Q: The target is a bacterial nitrate reductase: MSTLNVLAEAMSYPFPGHLQKLQAGLFLLPEGATKTAFAKFVDKVSELPLAEWEEIHTYTLDLSPQVAPYVGFLTWGESYQRGTFMAQLNDVYEREEISTEGELPDHLIPILHYLEVASTPLPELIEVLEPAIERMIGVLSDGNKKNPYTHLFNAILHAVRLQVKELAVVGGER

The starting minibinder is: MIEKLRELLTKLQRFLKEDNSPEELLDFYFEARREYDEIVSSSSSRYVNNPHADRLKSRIETLIRILERRLEQ

Predicted starting complex, target first:
């Protein structure tokens, strides 16, 4: 199951046919908190003309520094520490053959793709990932509670928590 | 072309995150519009039907529309 890849696709810039792709991904998700939250996101964006969805995406994910999903930036701002983190991510992406498709490596999309396949994820990423997502949700919840992306980030948080828990069990916590 | 589009996208995003005067908005709008038109008109055939380039253009066009709305206010 490609749960994290489905959620990463949902964060990409909207395009014609994107809704149908997300509906197909939703159908394939296992029942649980992730699917429940993602279904709310899909339902909300299904009500929007594409241009309105594009603008909401832009305002939320591109123009709002406190929500824009750059995990290193949300943790350290523009800093040497963010630069070191991005270099570490690029190293593991090269090894796992993850393309960022021109995006910065600390963007949540390539991070989710990496987590889908990594058996031993970069420890520095695991330490900061959930707090960063929680920060994004907090900002969205304080602002526009009707913003559909709050539901998507809740789905991502649920999925990330499960993935990290599963990797801890498989990785030799017996 | 991809690099030039990405650079313009970043410039637009940075500008729009700030509070700018109407004069700054107008100056920036015309410069951004000129730069975008130049990038698109000089595009290589290598990037024809490139989904990545198409997505960058759509993102830039959305930001330009946001600029236009701010100018009308």

A: All structures and binding outcomes here come from computation, not measurement.

Q: The first design carries R59I, in the binder's third helix. What does that arginine touch, and how does the mutation fare?

A: Binder Arg59 lies against target Tyr13 and forms a salt bridge with target Asp62. With isoleucine there, the modelled interface deteriorates. Ile59 still meets the tyrosine, but a hydrocarbon side chain cannot pair with a carboxylate, so the missing salt bridge is the likely cost. The starting design remains the parent, the one on which the next mutation is made.

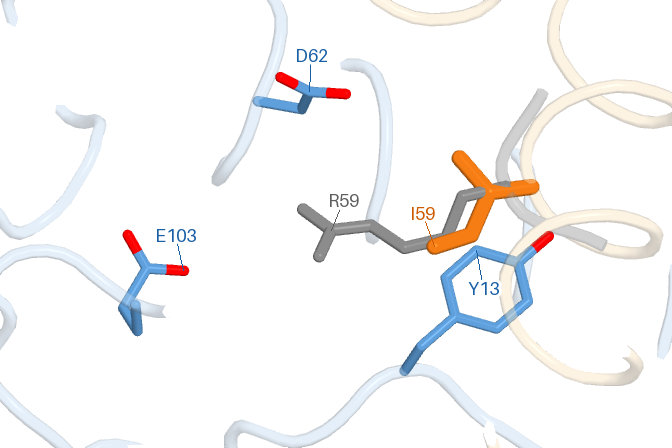
R59I is shown with the old side chain in gray, the new one in orange, and target Tyr13, Asp62 and Glu103 in blue. Dashes in these pictures mark polar contacts in a single prediction; the description keeps to bonds found in a majority of the models.

Q: What about T62Y, a turn further along that helix?

A: Binder Thr62 hydrogen-bonds to target Tyr13 and rests against target Glu55. This design comes out far behind in the prediction. It has no reliable placement on the target, so its contacts cannot be read. A large aromatic ring probably does not fit where the small threonine sits.

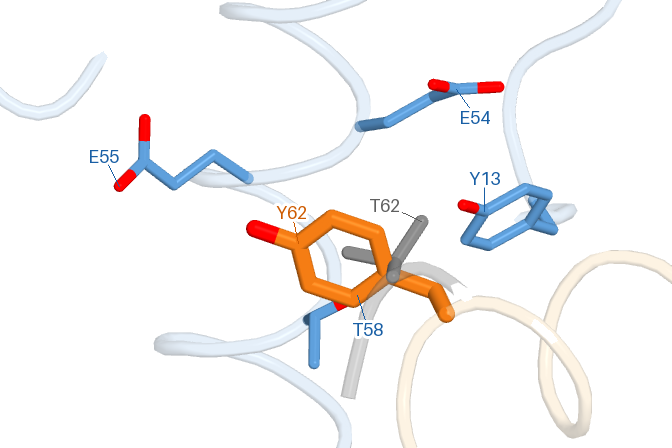
T62Y is shown with target Tyr13, Glu54, Glu55 and Thr58.

Q: And R59N?

A: This replaces the same arginine that touches target Tyr13 and pairs with target Asp62. The result is a much poorer predicted binder, with no dependable bound arrangement. Asparagine is polar but short and neutral, so it presumably supplies neither the reach nor the charge of arginine.

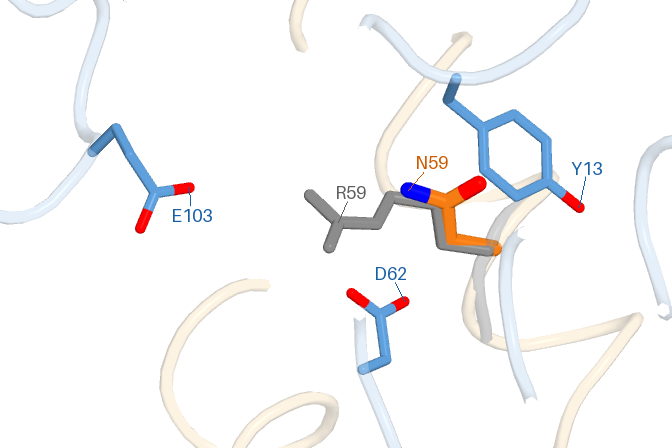
The R59N variant is laid onto the parent's pose, beside target Tyr13, Asp62 and Glu103.

Q: What happens with R55A, also in the third helix?

A: Binder Arg55 has no consistent contact with the target in the parent. The alanine design is predicted to bind more weakly, so the arginine stays. Ala55 has no consistent contact either, and the contacts leave this loss unexplained.

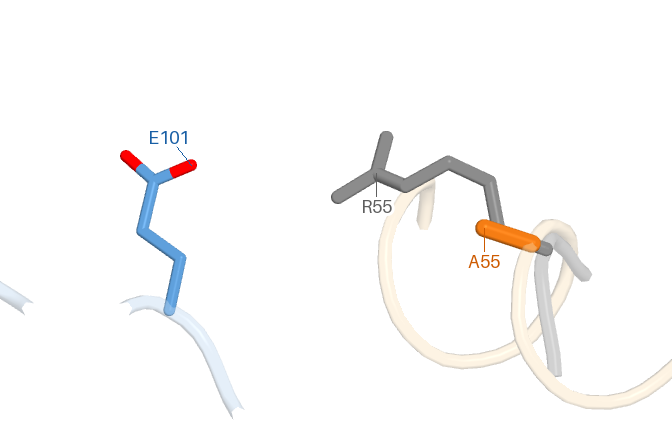
R55A is shown with target Glu101.

Q: How does R59S compare with the parent?

A: Serine takes the place of the arginine that spans target Tyr13 and Asp62, and the design comes out behind in the prediction. Its position on the target is uncertain. Hydrophobic, amide and small hydroxyl side chains all fall short here, which suggests that length and positive charge together suit this spot.

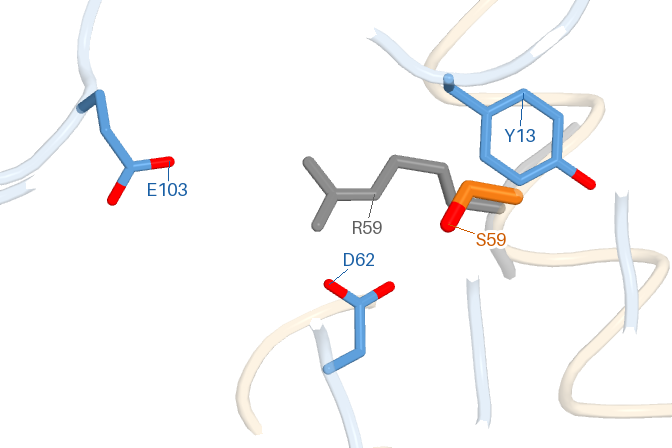
R59S is shown with target Tyr13, Asp62 and Glu103.

Q: What does H52Q do, near the start of the third helix?

A: Binder His52 makes a hydrogen bond to the backbone of target Glu101. With glutamine, the modelled interface improves, and this design becomes the parent. Gln52 holds no lasting contact with the target, so the contacts do not account for the gain. The histidine's hydrogen bond appears to be dispensable.

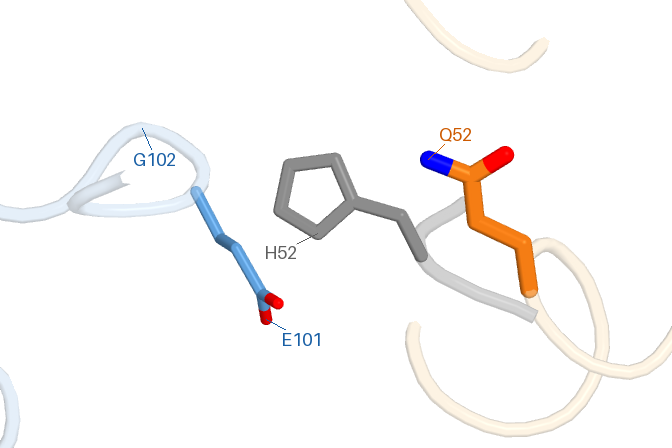
H52Q is shown with target Glu101 and Gly102.

Q: On that new parent, what is the effect of R65W?

A: Binder Arg65, in the third helix, forms salt bridges with Glu54 and Glu55 on a target helix. The tryptophan design is predicted to bind far more weakly and is set aside. No trustworthy pose emerges. A bulky, neutral ring would give up the charge pairing and might crowd this acidic patch.

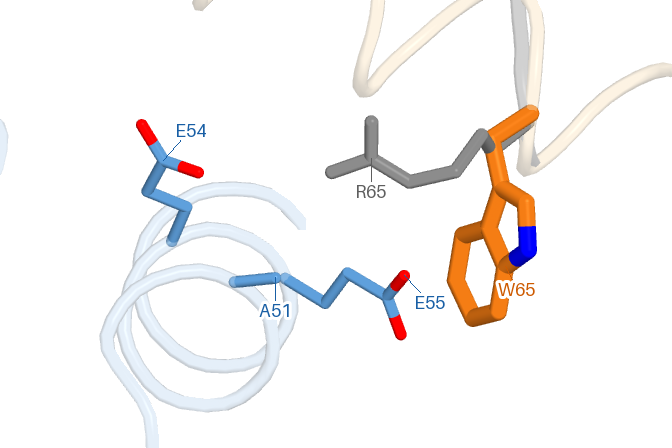
The R65W variant is laid onto the parent's pose, beside target Ala51, Glu54 and Glu55.

Q: What about S58G, in the same helix?

A: Binder Ser58 hydrogen-bonds to target Tyr13 through its backbone. The modelled interface deteriorates sharply. Yet Gly58 keeps that bond, binder Arg6 gains a salt bridge with target Glu103, and binder Thr62 gains contact with target Thr58, so the contacts do not explain the drop. One possibility is that glycine, with its flexible backbone, destabilizes the helix where it meets the target.

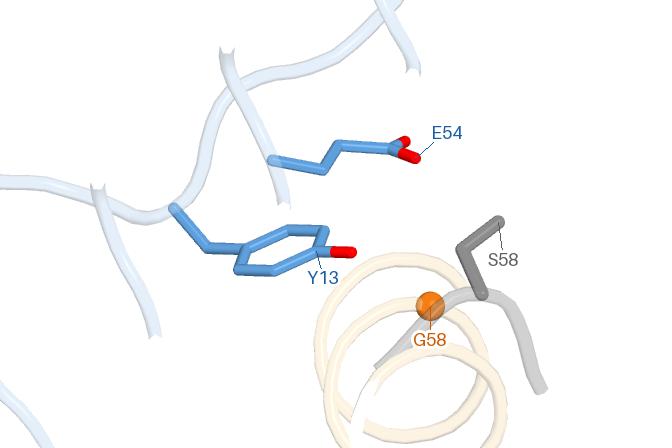
S58G is shown with target Tyr13 and Glu54.

Q: How does Q52E turn out?

A: Binder Gln52 has no regular partner on the target. With glutamate, predicted binding is about the same, and the parent keeps its glutamine. Glu52 finds no partner either, which may be why the added negative charge matters so little.

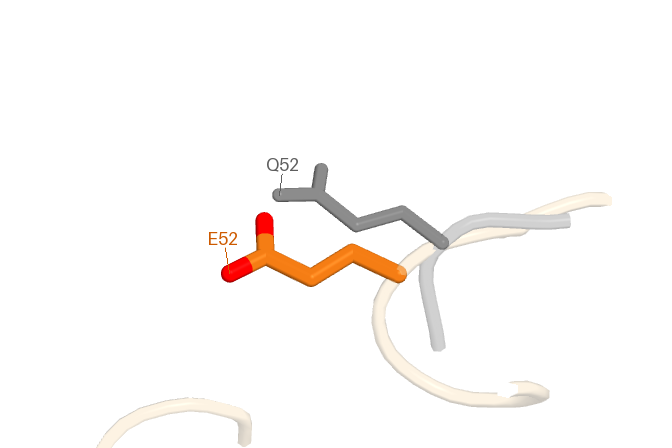
Q52E is shown with no target residue close enough to draw.

Q: Over in the binder's first helix, what does Q13I do?

A: In the parent, binder Gln13 hydrogen-bonds to target Asp62. The isoleucine design is a better predicted binder and takes over as parent. Ile13 sits against the same aspartate without the hydrogen bond. Exposed hydrogen bonds compete with water and often contribute little, so a well-fitting nonpolar side chain may be worth more here, close to target Leu63.

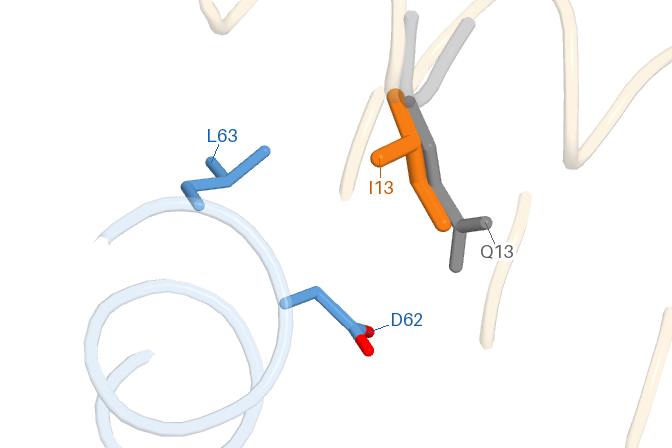
Q13I is shown with target Asp62 and Leu63.

Q: And P51R, near the beginning of the third helix?

A: Binder Pro51 does not engage the target in any sustained way. The design comes out roughly level in the prediction and is not carried forward. Arg51 makes no sustained contact either, suggesting that this position lies outside the binding surface.

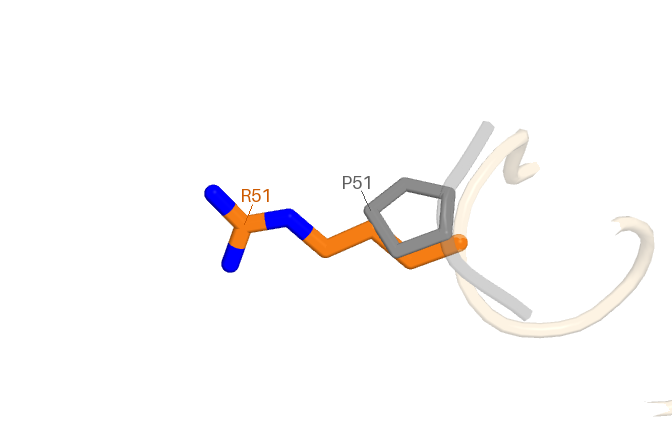
P51R is shown with no target residue near enough to include.

Q: What about R46P, in a binder loop?

A: Binder Arg46 has no stable contact with the target. Proline leaves predicted binding essentially unchanged, so the parent stays. Pro46 also lacks a stable contact, although elsewhere binder Arg6 picks up a hydrogen bond to the backbone of target Glu101. The loop probably accommodates proline's restricted backbone without disturbing the binding helices.

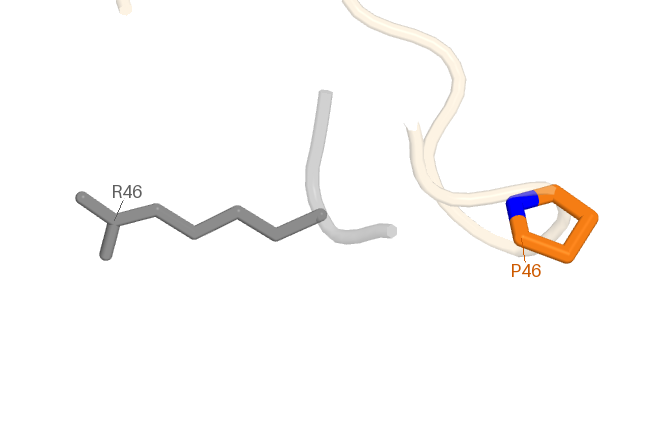
R46P is shown with the parent laid onto the new pose and no target residue close enough to draw.

Q: How does I13M fare?

A: Binder Ile13 leans on target Asp62. Methionine makes this a poorer predicted binder, and isoleucine is retained. Met13 touches the same residue, so the difference is not a lost partner. Its longer, more flexible chain may fit less snugly or cost more to hold in place.

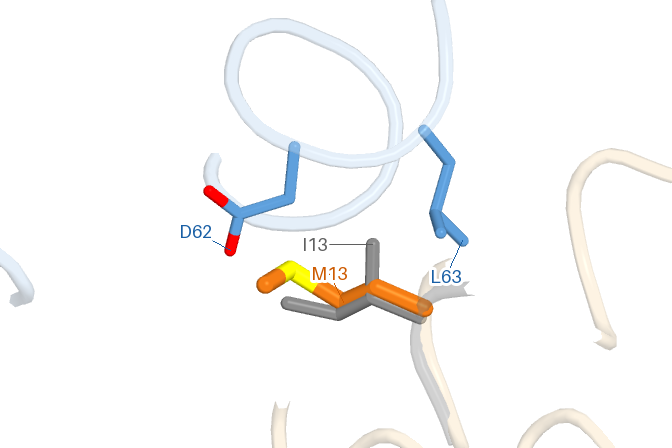
I13M is shown with target Asp62 and Leu63.

Q: What does K17I do, one turn along the first helix?

A: Binder Lys17 lies against target Leu63 in the parent. This design comes out ahead in the prediction and becomes the new parent. Ile17 contacts both Leu63 and Pro65 of the target, a nonpolar patch that plausibly suits a branched hydrocarbon better than a charged lysine. Other shifts may contribute: binder Arg6 gains a hydrogen bond to the backbone of target Glu101, and binder Thr62 trades contact with target Glu54 for target Thr58.

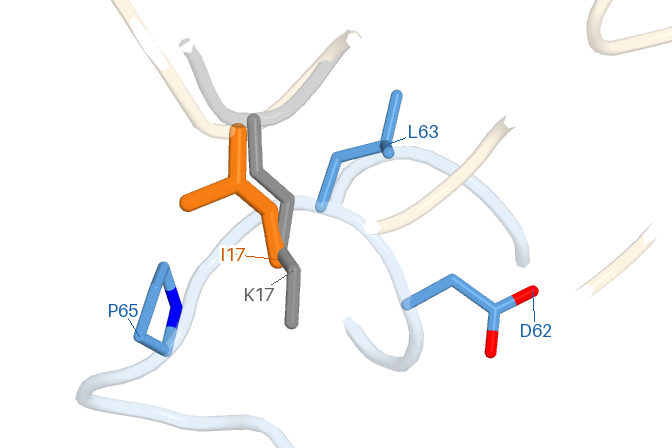
K17I is shown with target Asp62, Leu63 and Pro65.

Q: What does P51R do on this parent?

A: Binder Pro51 still has no persistent contact with the target. The modelled interface is about as good as before, and proline stays. Arg51 again finds nothing to hold, consistent with a position that has little part in binding.

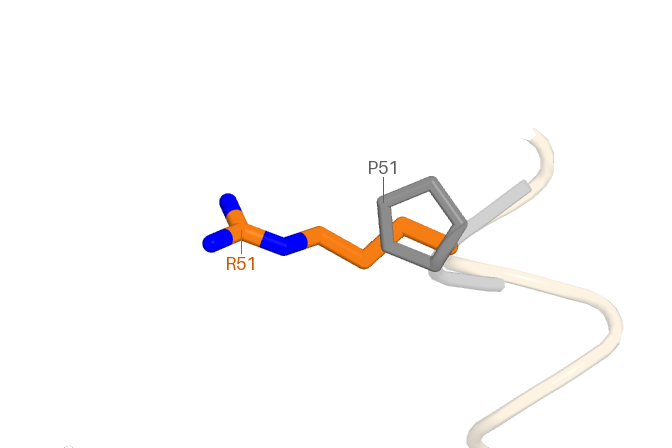
P51R is shown on the Ile17 parent, with no target residue within drawing distance.

Q: And I13T?

A: Threonine replaces the binder isoleucine that rests on target Asp62. The design is predicted to bind more weakly, so the mutation is dropped. Thr13 still touches the aspartate. It branches like isoleucine but is smaller and more polar, while methionine is nonpolar but unbranched. Isoleucine's advantage therefore seems to come from shape and nonpolar bulk together.

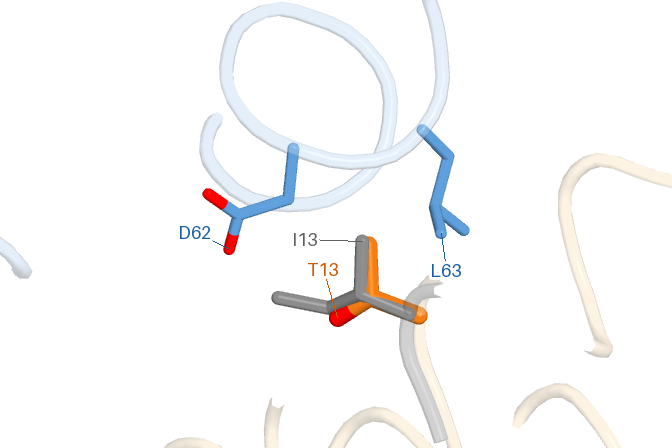
I13T is shown with target Asp62 and Leu63.

Q: Which design is best overall?

A: The one combining H52Q, Q13I and K17I. It is predicted to bind far more tightly than the starting design, and its interface is modelled with confidence. Its sequence is: MIEKLRELLTKLIRFLIEDNSPEELLDFYFEARREYDEIVSSSSSRYVNNPQADRLKSRIETLIRILERRLEQ

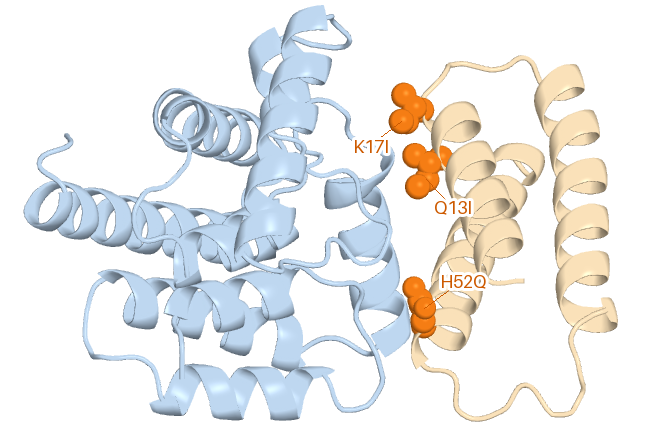
The whole final complex is shown with the target in pale blue, the binder in pale orange, and the side chains that differ from the start as orange spheres.

Q: What does this target want from a binder, then?

A: The predictions favor a first helix with a nonpolar face. Binder Ile13 meets target Asp62, binder Leu16 and Ile17 cover target Leu63, and Ile17 also reaches target Pro65. Earlier in that helix, binder Arg6 hydrogen-bonds to the backbone of target Glu101.

On the third helix, they favor long, positive side chains facing the target's acids: binder Arg59, Arg65 and Arg69 pair with target Asp62, Glu54 and Glu55, respectively. The small, polar binder residues Ser58 and Thr62 hydrogen-bond to target Tyr13, the serine through its backbone. In the final model, binder Arg55 lies against target Tyr13 and Phe15, a possible clue to why alanine falls short there. The nonpolar binder residues Leu63 and Ile66 both contact target Thr58 and Leu63, with Ile66 also touching target Tyr59. Binder positions 6, 16, 63, 66 and 69 are never mutated, so their roles rest on modelled contacts alone.

Binder positions 46 and 51 tolerate the mutations tried, and at 52 glutamine is preferred to histidine, with glutamate about equal to glutamine. The predictions disfavor giving up the binder's arginines at 55, 59 or 65 and putting methionine or threonine at 13. They weigh most heavily against glycine at 58, asparagine at 59, tyrosine at 62 and tryptophan at 65.